The target was an acyl carrier protein from the Asgard group of archaea, a member of a family of small proteins that ferry growing acyl chains between enzymes.

Target sequence: MSKLGRFNQLVCEVFKVNESDLSDSATPDDIEDWDSVTHMDLMALFEEEWALGLDVEEITEMTSIGLMKEILRKHGVDL

The starting binder was an antibody Fv, numbered here sequentially along each chain: VH: EVKLVESGGDLVKPGGSLKLSCAASGFTFSSYSMSWVRQTPDKRLEWVATIRVPRNKTYYPDSVKGRFTISRDNAKNTLYLQIDSLKSEDTAIYFCARLGSFDVMDYWGQGTSVTVSS VL: DIVMTQSPATLSVTPGDRVSLSCRASQTVEIFVHWYQQKSHESPRLLIKFALLLESGIPSRFSGSGSGSDFTLSINSVEPEDVGVYYCQNSWTIRSTFGGGTKLEIK

The site on the target comprised an acidic loop running from P28 to D35, helical residues S36, V37, H39 and M40, and a second helical patch from V56 to T60, with T63 just beyond. At the start, heavy-chain CDR-H2 faced the loop, CDR-H3 reached toward H39, and the light chain covered much of the helical surface. All structures and changes in binding were computed, and none was measured.

Heavy-chain S101P, in CDR-H3, scored level with the starting design. Serine had only grazed target T63, whereas the proline ring rested against it. The closer fit brought no evident gain, and the starting design remained the running best.

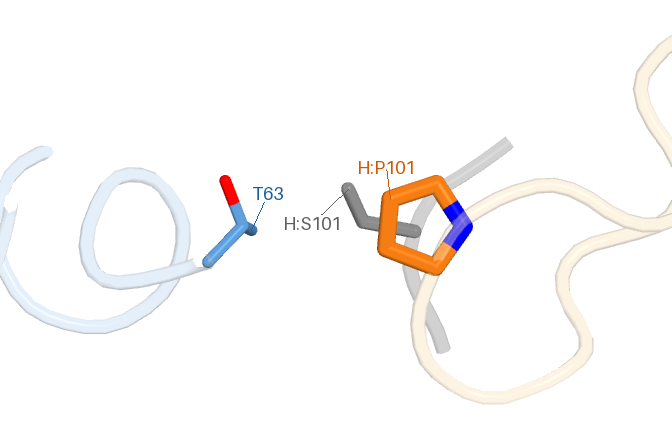
Heavy-chain S101P beside target T63, with the old side chain gray, the new one orange and target residues blue. Dashes in these pictures mark polar contacts in a single prediction; the text goes by what most predictions agree on, which may be fewer bonds.

With heavy-chain S33N/F102Y, the modelled interface deteriorated sharply. In CDR-H1, N33 turned a marginal contact with target D29 into a hydrogen bond. In CDR-H3, Y102 kept the phenylalanine's contacts with target D35, S36 and H39 and added hydrogen bonds to W34 and H39. These contacts did not explain the decline, although new polar bonds do not always repay the cost of shedding water.

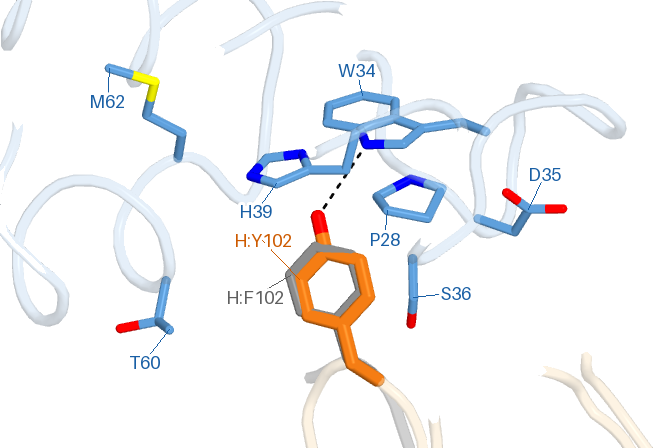
Heavy-chain F102Y among target P28, W34, D35, S36, H39, T60 and M62.

Heavy-chain V53K with light-chain F50V/W92Y scored far below the running best. K53 gained a salt bridge to target D30, and V50 still reached target T60. In CDR-L3, however, W92 had spanned target S36, V37 and M40, while tyrosine retained only V37. Reduced hydrophobic cover was a plausible cost, though the mutations could not be separated.

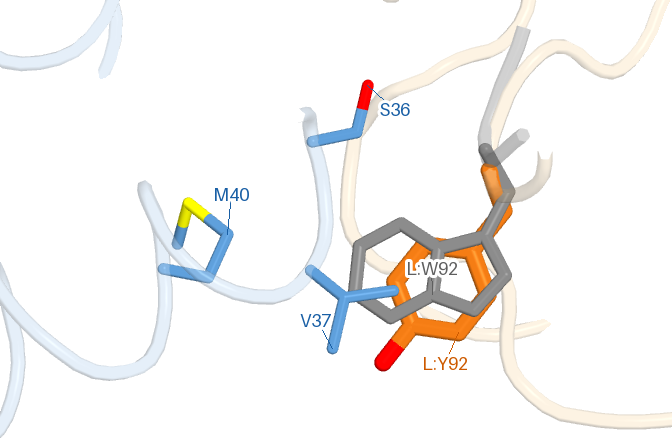
Light-chain W92Y with target S36, V37 and M40.

Heavy-chain P54N/K57R/F102N was expected to hurt binding badly. In CDR-H2, N54 exchanged proline's contact with target D29 for a hydrogen bond to D30, and R57 lay against target E32 without the salt bridge lysine had made. N102 hydrogen-bonded to target S36 but gave up the ring's packing. The new polar contacts apparently could not replace what was lost.

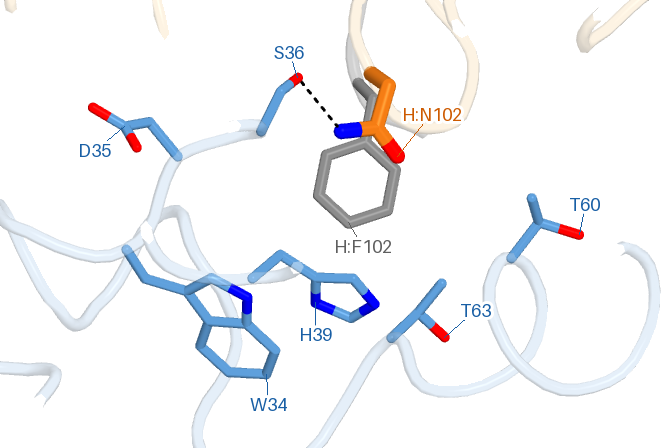
Heavy-chain F102N near target W34, D35, S36, H39, T60 and T63.

Heavy-chain R55H left the modelled interface about as good as before. The CDR-H2 arginine had hydrogen-bonded to the backbone of target D30, while histidine made no lasting contact, suggesting that this bond contributed little. The mutation was not kept.

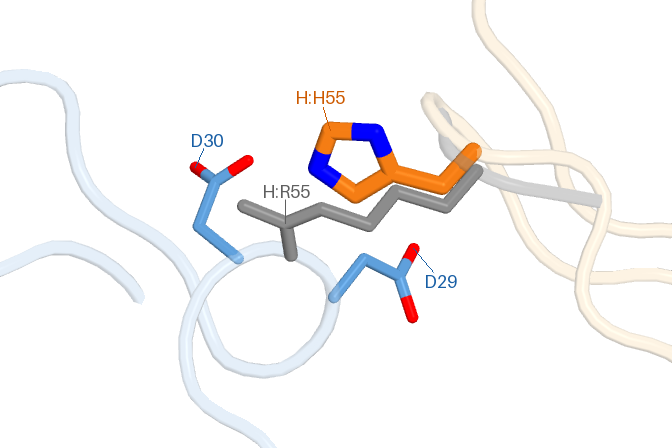
Heavy-chain R55H beside target D29 and D30.

Light-chain F50I, in CDR-L2, scored far below the starting design. Phenylalanine had lain against target T60, and with isoleucine the complex could not be placed reliably. Because this mutation stood alone, it suggested that hydrophobicity was insufficient here and that the ring's size or flat shape mattered.

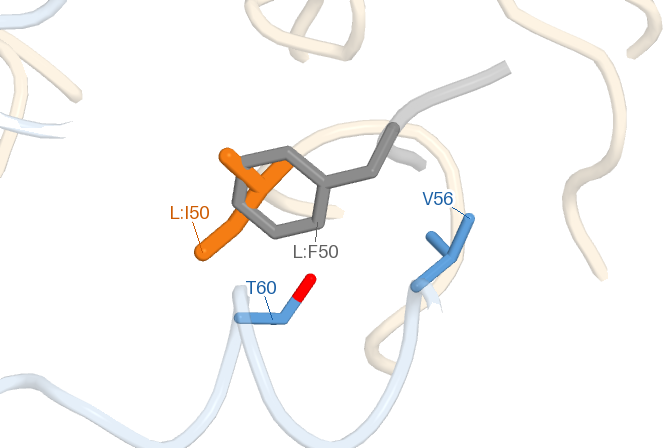
Light-chain F50I with target V56 and T60.

Heavy-chain P54A improved the modelled interface and became the running best. Proline had pressed against target D29, but alanine formed a backbone-to-backbone hydrogen bond with it. Proline lacks an amide hydrogen, so replacing it probably let CDR-H2 engage the acidic loop more directly. Heavy-chain S33 also gained a hydrogen bond to D29, and heavy-chain F102 extended to target P28 and W34.

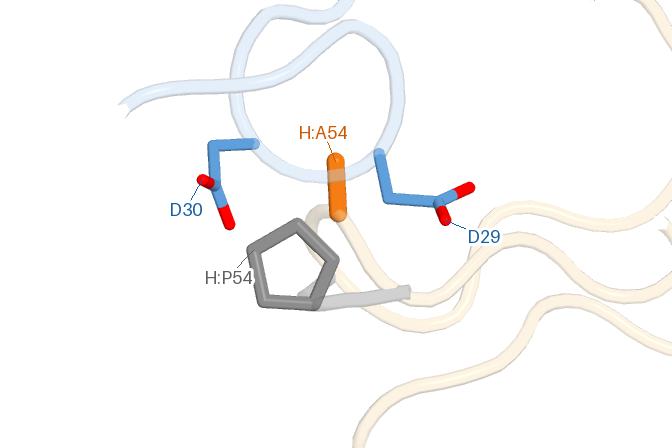
Heavy-chain P54A near target D29 and D30, with the old binder superimposed on the new pose.

Heavy-chain S31T plus light-chain F50I/L52I scored well below the new running best. T31 in CDR-H1 only brushed target D29, as serine had, and the CDR-L2 isoleucines kept the contacts with target T60 and V56. Elsewhere, heavy-chain F102 lost target P28, W34 and D35. The result agreed with F50I alone, although the other mutations may have contributed.

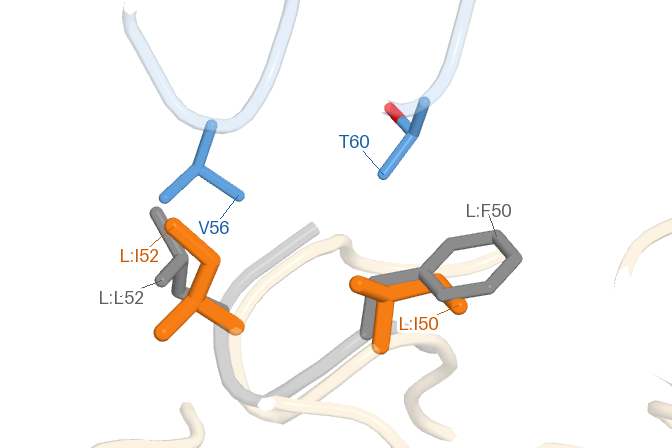
Light-chain F50I/L52I against target V56 and T60.

Combining heavy-chain F102I with light-chain F32N made the modelled interface deteriorate greatly. I102 held target S36 and H39 but no longer reached P28, W34 or D35. In CDR-L1, F32 had covered target S36 and M40, which asparagine scarcely met. Both mutations removed rings near S36, probably leaving that helix poorly enclosed.

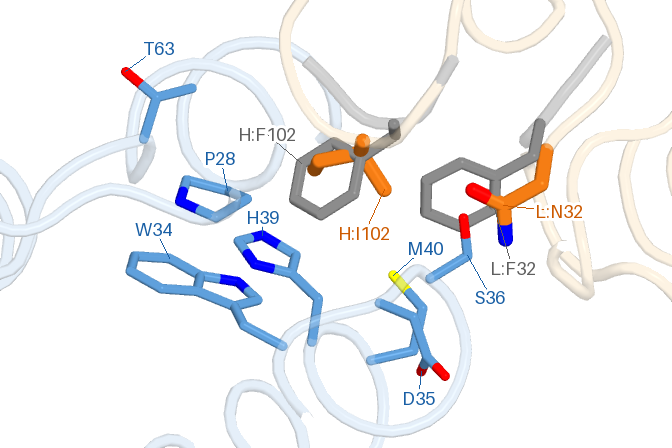
Heavy-chain F102I and light-chain F32N around target P28, W34, D35, S36, H39, M40 and T63.

Heavy-chain S33A/K57L/F102M was expected to hurt considerably. Alanine lost the hydrogen bond to target D29, leucine could not form the salt bridge to target E32, and methionine retained only target S36 and H39. The backbone bond from heavy-chain A54 to D29 also disappeared. Heavy-chain R52 regained a salt bridge to D29, which apparently fell short of offsetting these losses.

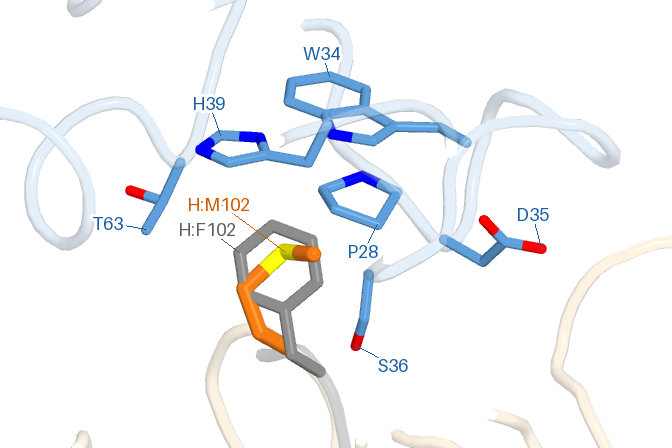
Heavy-chain F102M among target P28, W34, D35, S36, H39 and T63.

Heavy-chain S101L with light-chain F32L scored far below the running best. L101 reached both target T60 and T63, more than serine had, but L32 kept target S36 while losing M40. Heavy-chain S33, V53 and A54 also lost interactions with target D29, hinting that local changes in shape had disturbed the wider fit.

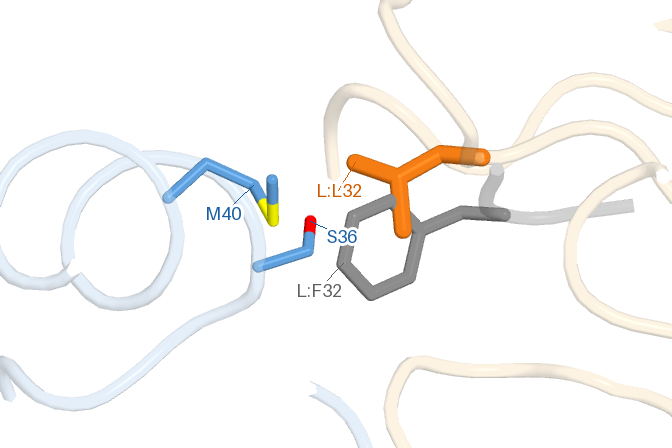
Light-chain F32L beside target S36 and M40.

For heavy-chain S101N with light-chain S91F/W92R, the modelled interface deteriorated severely. No dependable binding arrangement emerged, so the new contacts were unknown. In CDR-L3, S91 had made a backbone hydrogen bond to target S36, and W92 had covered S36, V37 and M40. Added bulk and a positive charge may have suited that largely nonpolar patch poorly.

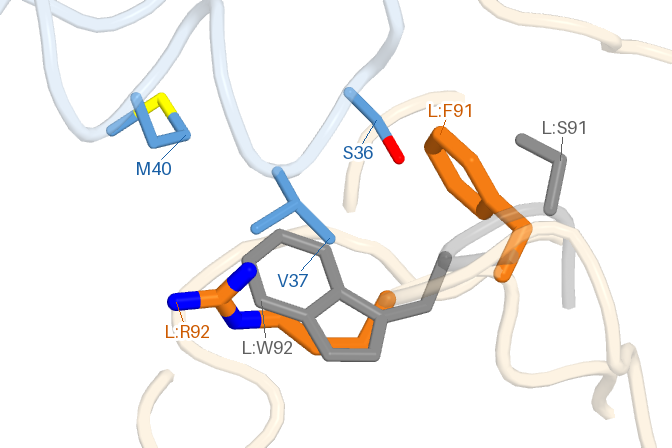
Light-chain S91F/W92R with target S36, V37 and M40.

Heavy-chain S101P together with light-chain S96T scored above the running best and replaced it. Proline again settled against target T63, while neither serine nor threonine at position 96 in CDR-L3 made a persistent target contact. S101P alone had been neutral in the starting design, so the gain could have come from an indirect effect of T96, from proline in the A54 background, or from the combination.

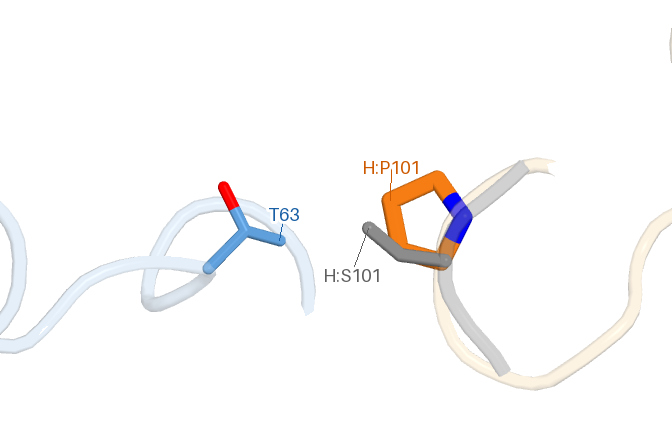
Heavy-chain S101P next to target T63.

Heavy-chain S31D/S33W with light-chain S91T was expected to help, and all were carried forward. W33 preserved the hydrogen bond to target D29 and added packing against it. D31 lost serine's faint contact with D29, and T91 kept the backbone bond to target S36. Heavy-chain R52 gained a bond to the target P28 backbone, while V53 and A54 bonded through their backbones to D29, replacing A54's earlier backbone-to-backbone bond. Heavy-chain R55 lost a salt bridge to target E32. Tighter enclosure of D29 was a plausible cause, but no mutation was isolated.

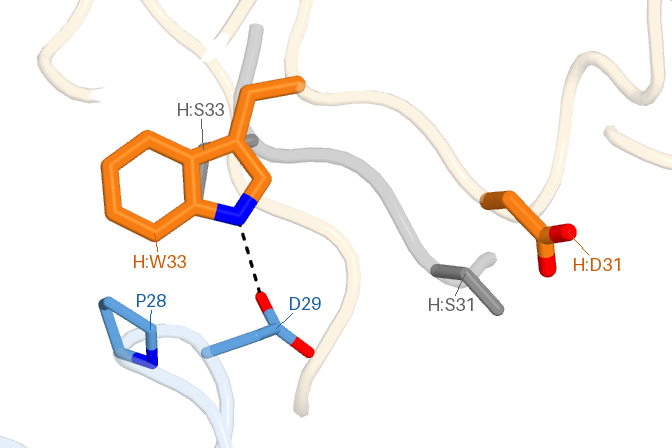
Heavy-chain S31D/S33W near target P28 and D29.

Heavy-chain P101Q plus light-chain E30D/F32H scored far below this running best. The position of the binder became uncertain, so no new contacts could be assigned. P101 had met target T63, while E30 and F32 in CDR-L1 had both lain against target M40. Shorter or more polar replacements may have left the methionine poorly covered.

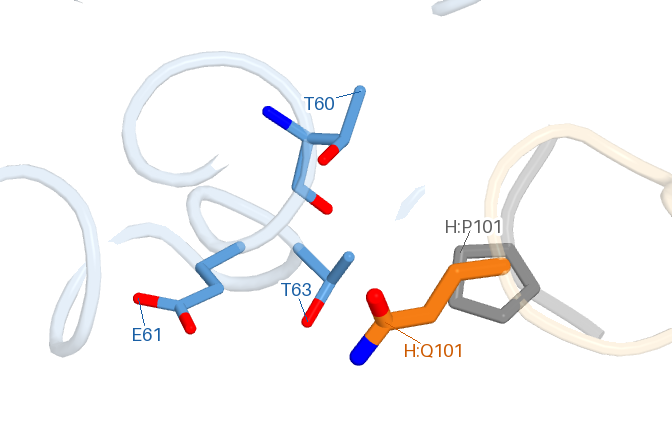
Heavy-chain P101Q with target T60, E61 and T63, the variant overlaid on the earlier design's pose.

Light-chain F32W/T91G was expected to hurt substantially. Tryptophan kept target S36 and M40 and extended to H39 and T60, while glycine preserved the backbone bond to S36. Heavy-chain F102, which by then touched T60, lost that contact. The larger ring may have crowded it, or glycine may have loosened CDR-L3.

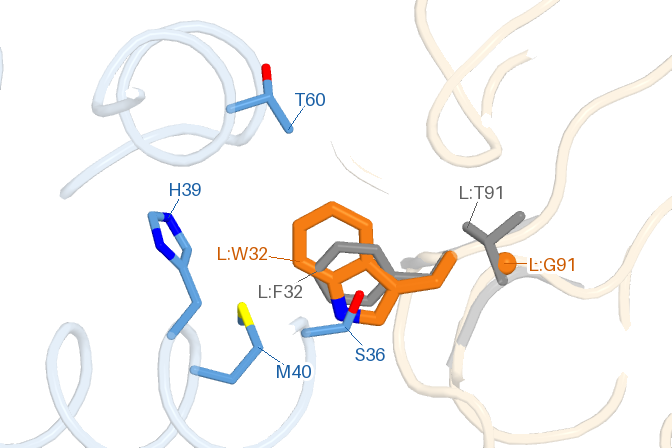
Light-chain F32W/T91G around target S36, H39, M40 and T60.

With heavy-chain P101Q and light-chain W92I, the modelled interface deteriorated markedly. Glutamine still met target T63, but isoleucine held only target V37, giving up S36 and M40 just as tyrosine had. Heavy-chain V53 also lost its backbone bond to target D29. The repeated pattern suggested a need for the broad indole, although P101Q may have shared the blame.

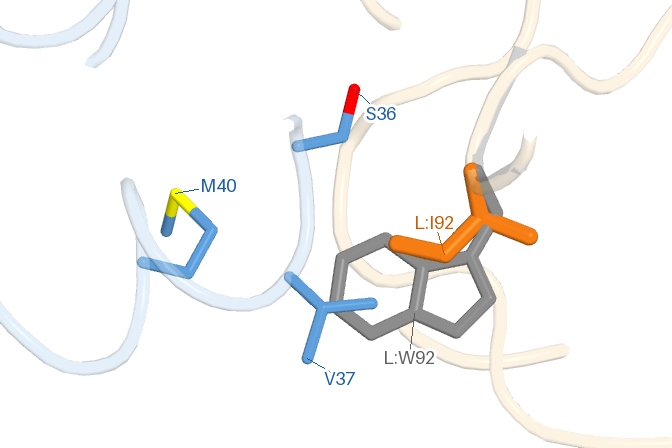
Light-chain W92I beside target S36, V37 and M40.

Heavy-chain R52L/P101T/F102Y scored far below the running best. Leucine lost arginine's salt bridge to target D29 and its bonds to the P28 and D29 backbone, and the backbone bonds from heavy-chain V53 and A54 vanished too. T101 kept target T63, while Y102 again hydrogen-bonded to target W34 and H39 but left T60. Loss of the network around D29 seemed the likeliest cost, though the earlier variant carrying F102Y had also fared badly.

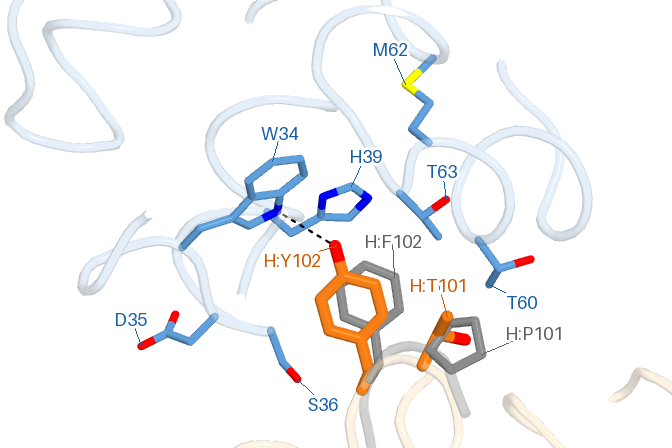
Heavy-chain P101T/F102Y among target W34, D35, S36, H39, T60, M62 and T63.

The best design overall carried heavy-chain S31D/S33W/P54A/S101P and light-chain S91T/S96T. It scored far above the starting design, and its interface was predicted with confidence.

Final sequence: VH: EVKLVESGGDLVKPGGSLKLSCAASGFTFSDYWMSWVRQTPDKRLEWVATIRVARNKTYYPDSVKGRFTISRDNAKNTLYLQIDSLKSEDTAIYFCARLGPFDVMDYWGQGTSVTVSS VL: DIVMTQSPATLSVTPGDRVSLSCRASQTVEIFVHWYQQKSHESPRLLIKFALLLESGIPSRFSGSGSGSDFTLSINSVEPEDVGVYYCQNTWTIRTTFGGGTKLEIK

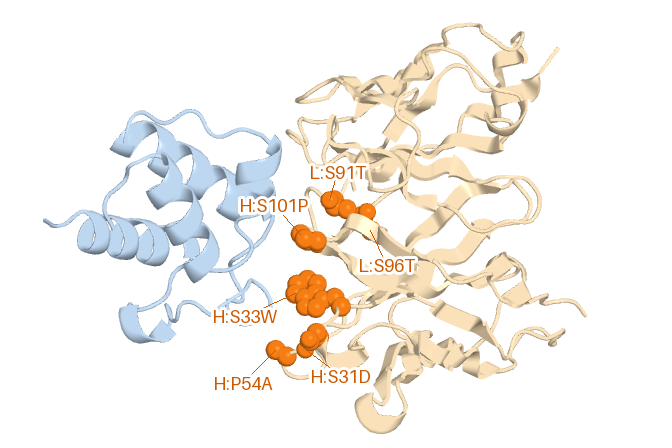
The final complex, with the target pale blue, the binder pale orange and side chains that differ from the start as orange spheres.

Taken together, the predictions favored a polar grip on the target's acidic loop. Target D29 was its center, held by the charge of heavy-chain R52, the hydrogen bonding and packing of W33, and the backbone of V53 and A54, where alanine was preferred to proline. Heavy-chain K57 paired with target E32, whereas R55 appeared dispensable.

On the helices, the predictions favored aromatic side chains of particular sizes: heavy-chain F102 against target S36 and H39, light-chain F32 against S36 and M40, light-chain W92 across S36, V37 and M40, and light-chain F50 against T60. Heavy-chain P101 fitted beside target T63, and light-chain serine or threonine at 91 supported a backbone bond to S36. Every variant that replaced one of those rings scored far lower, though only F50I was tested alone. The changes to avoid, by these predictions, were shrinking, enlarging or adding polarity to the rings, and stripping the positive charges that faced target D29 and E32.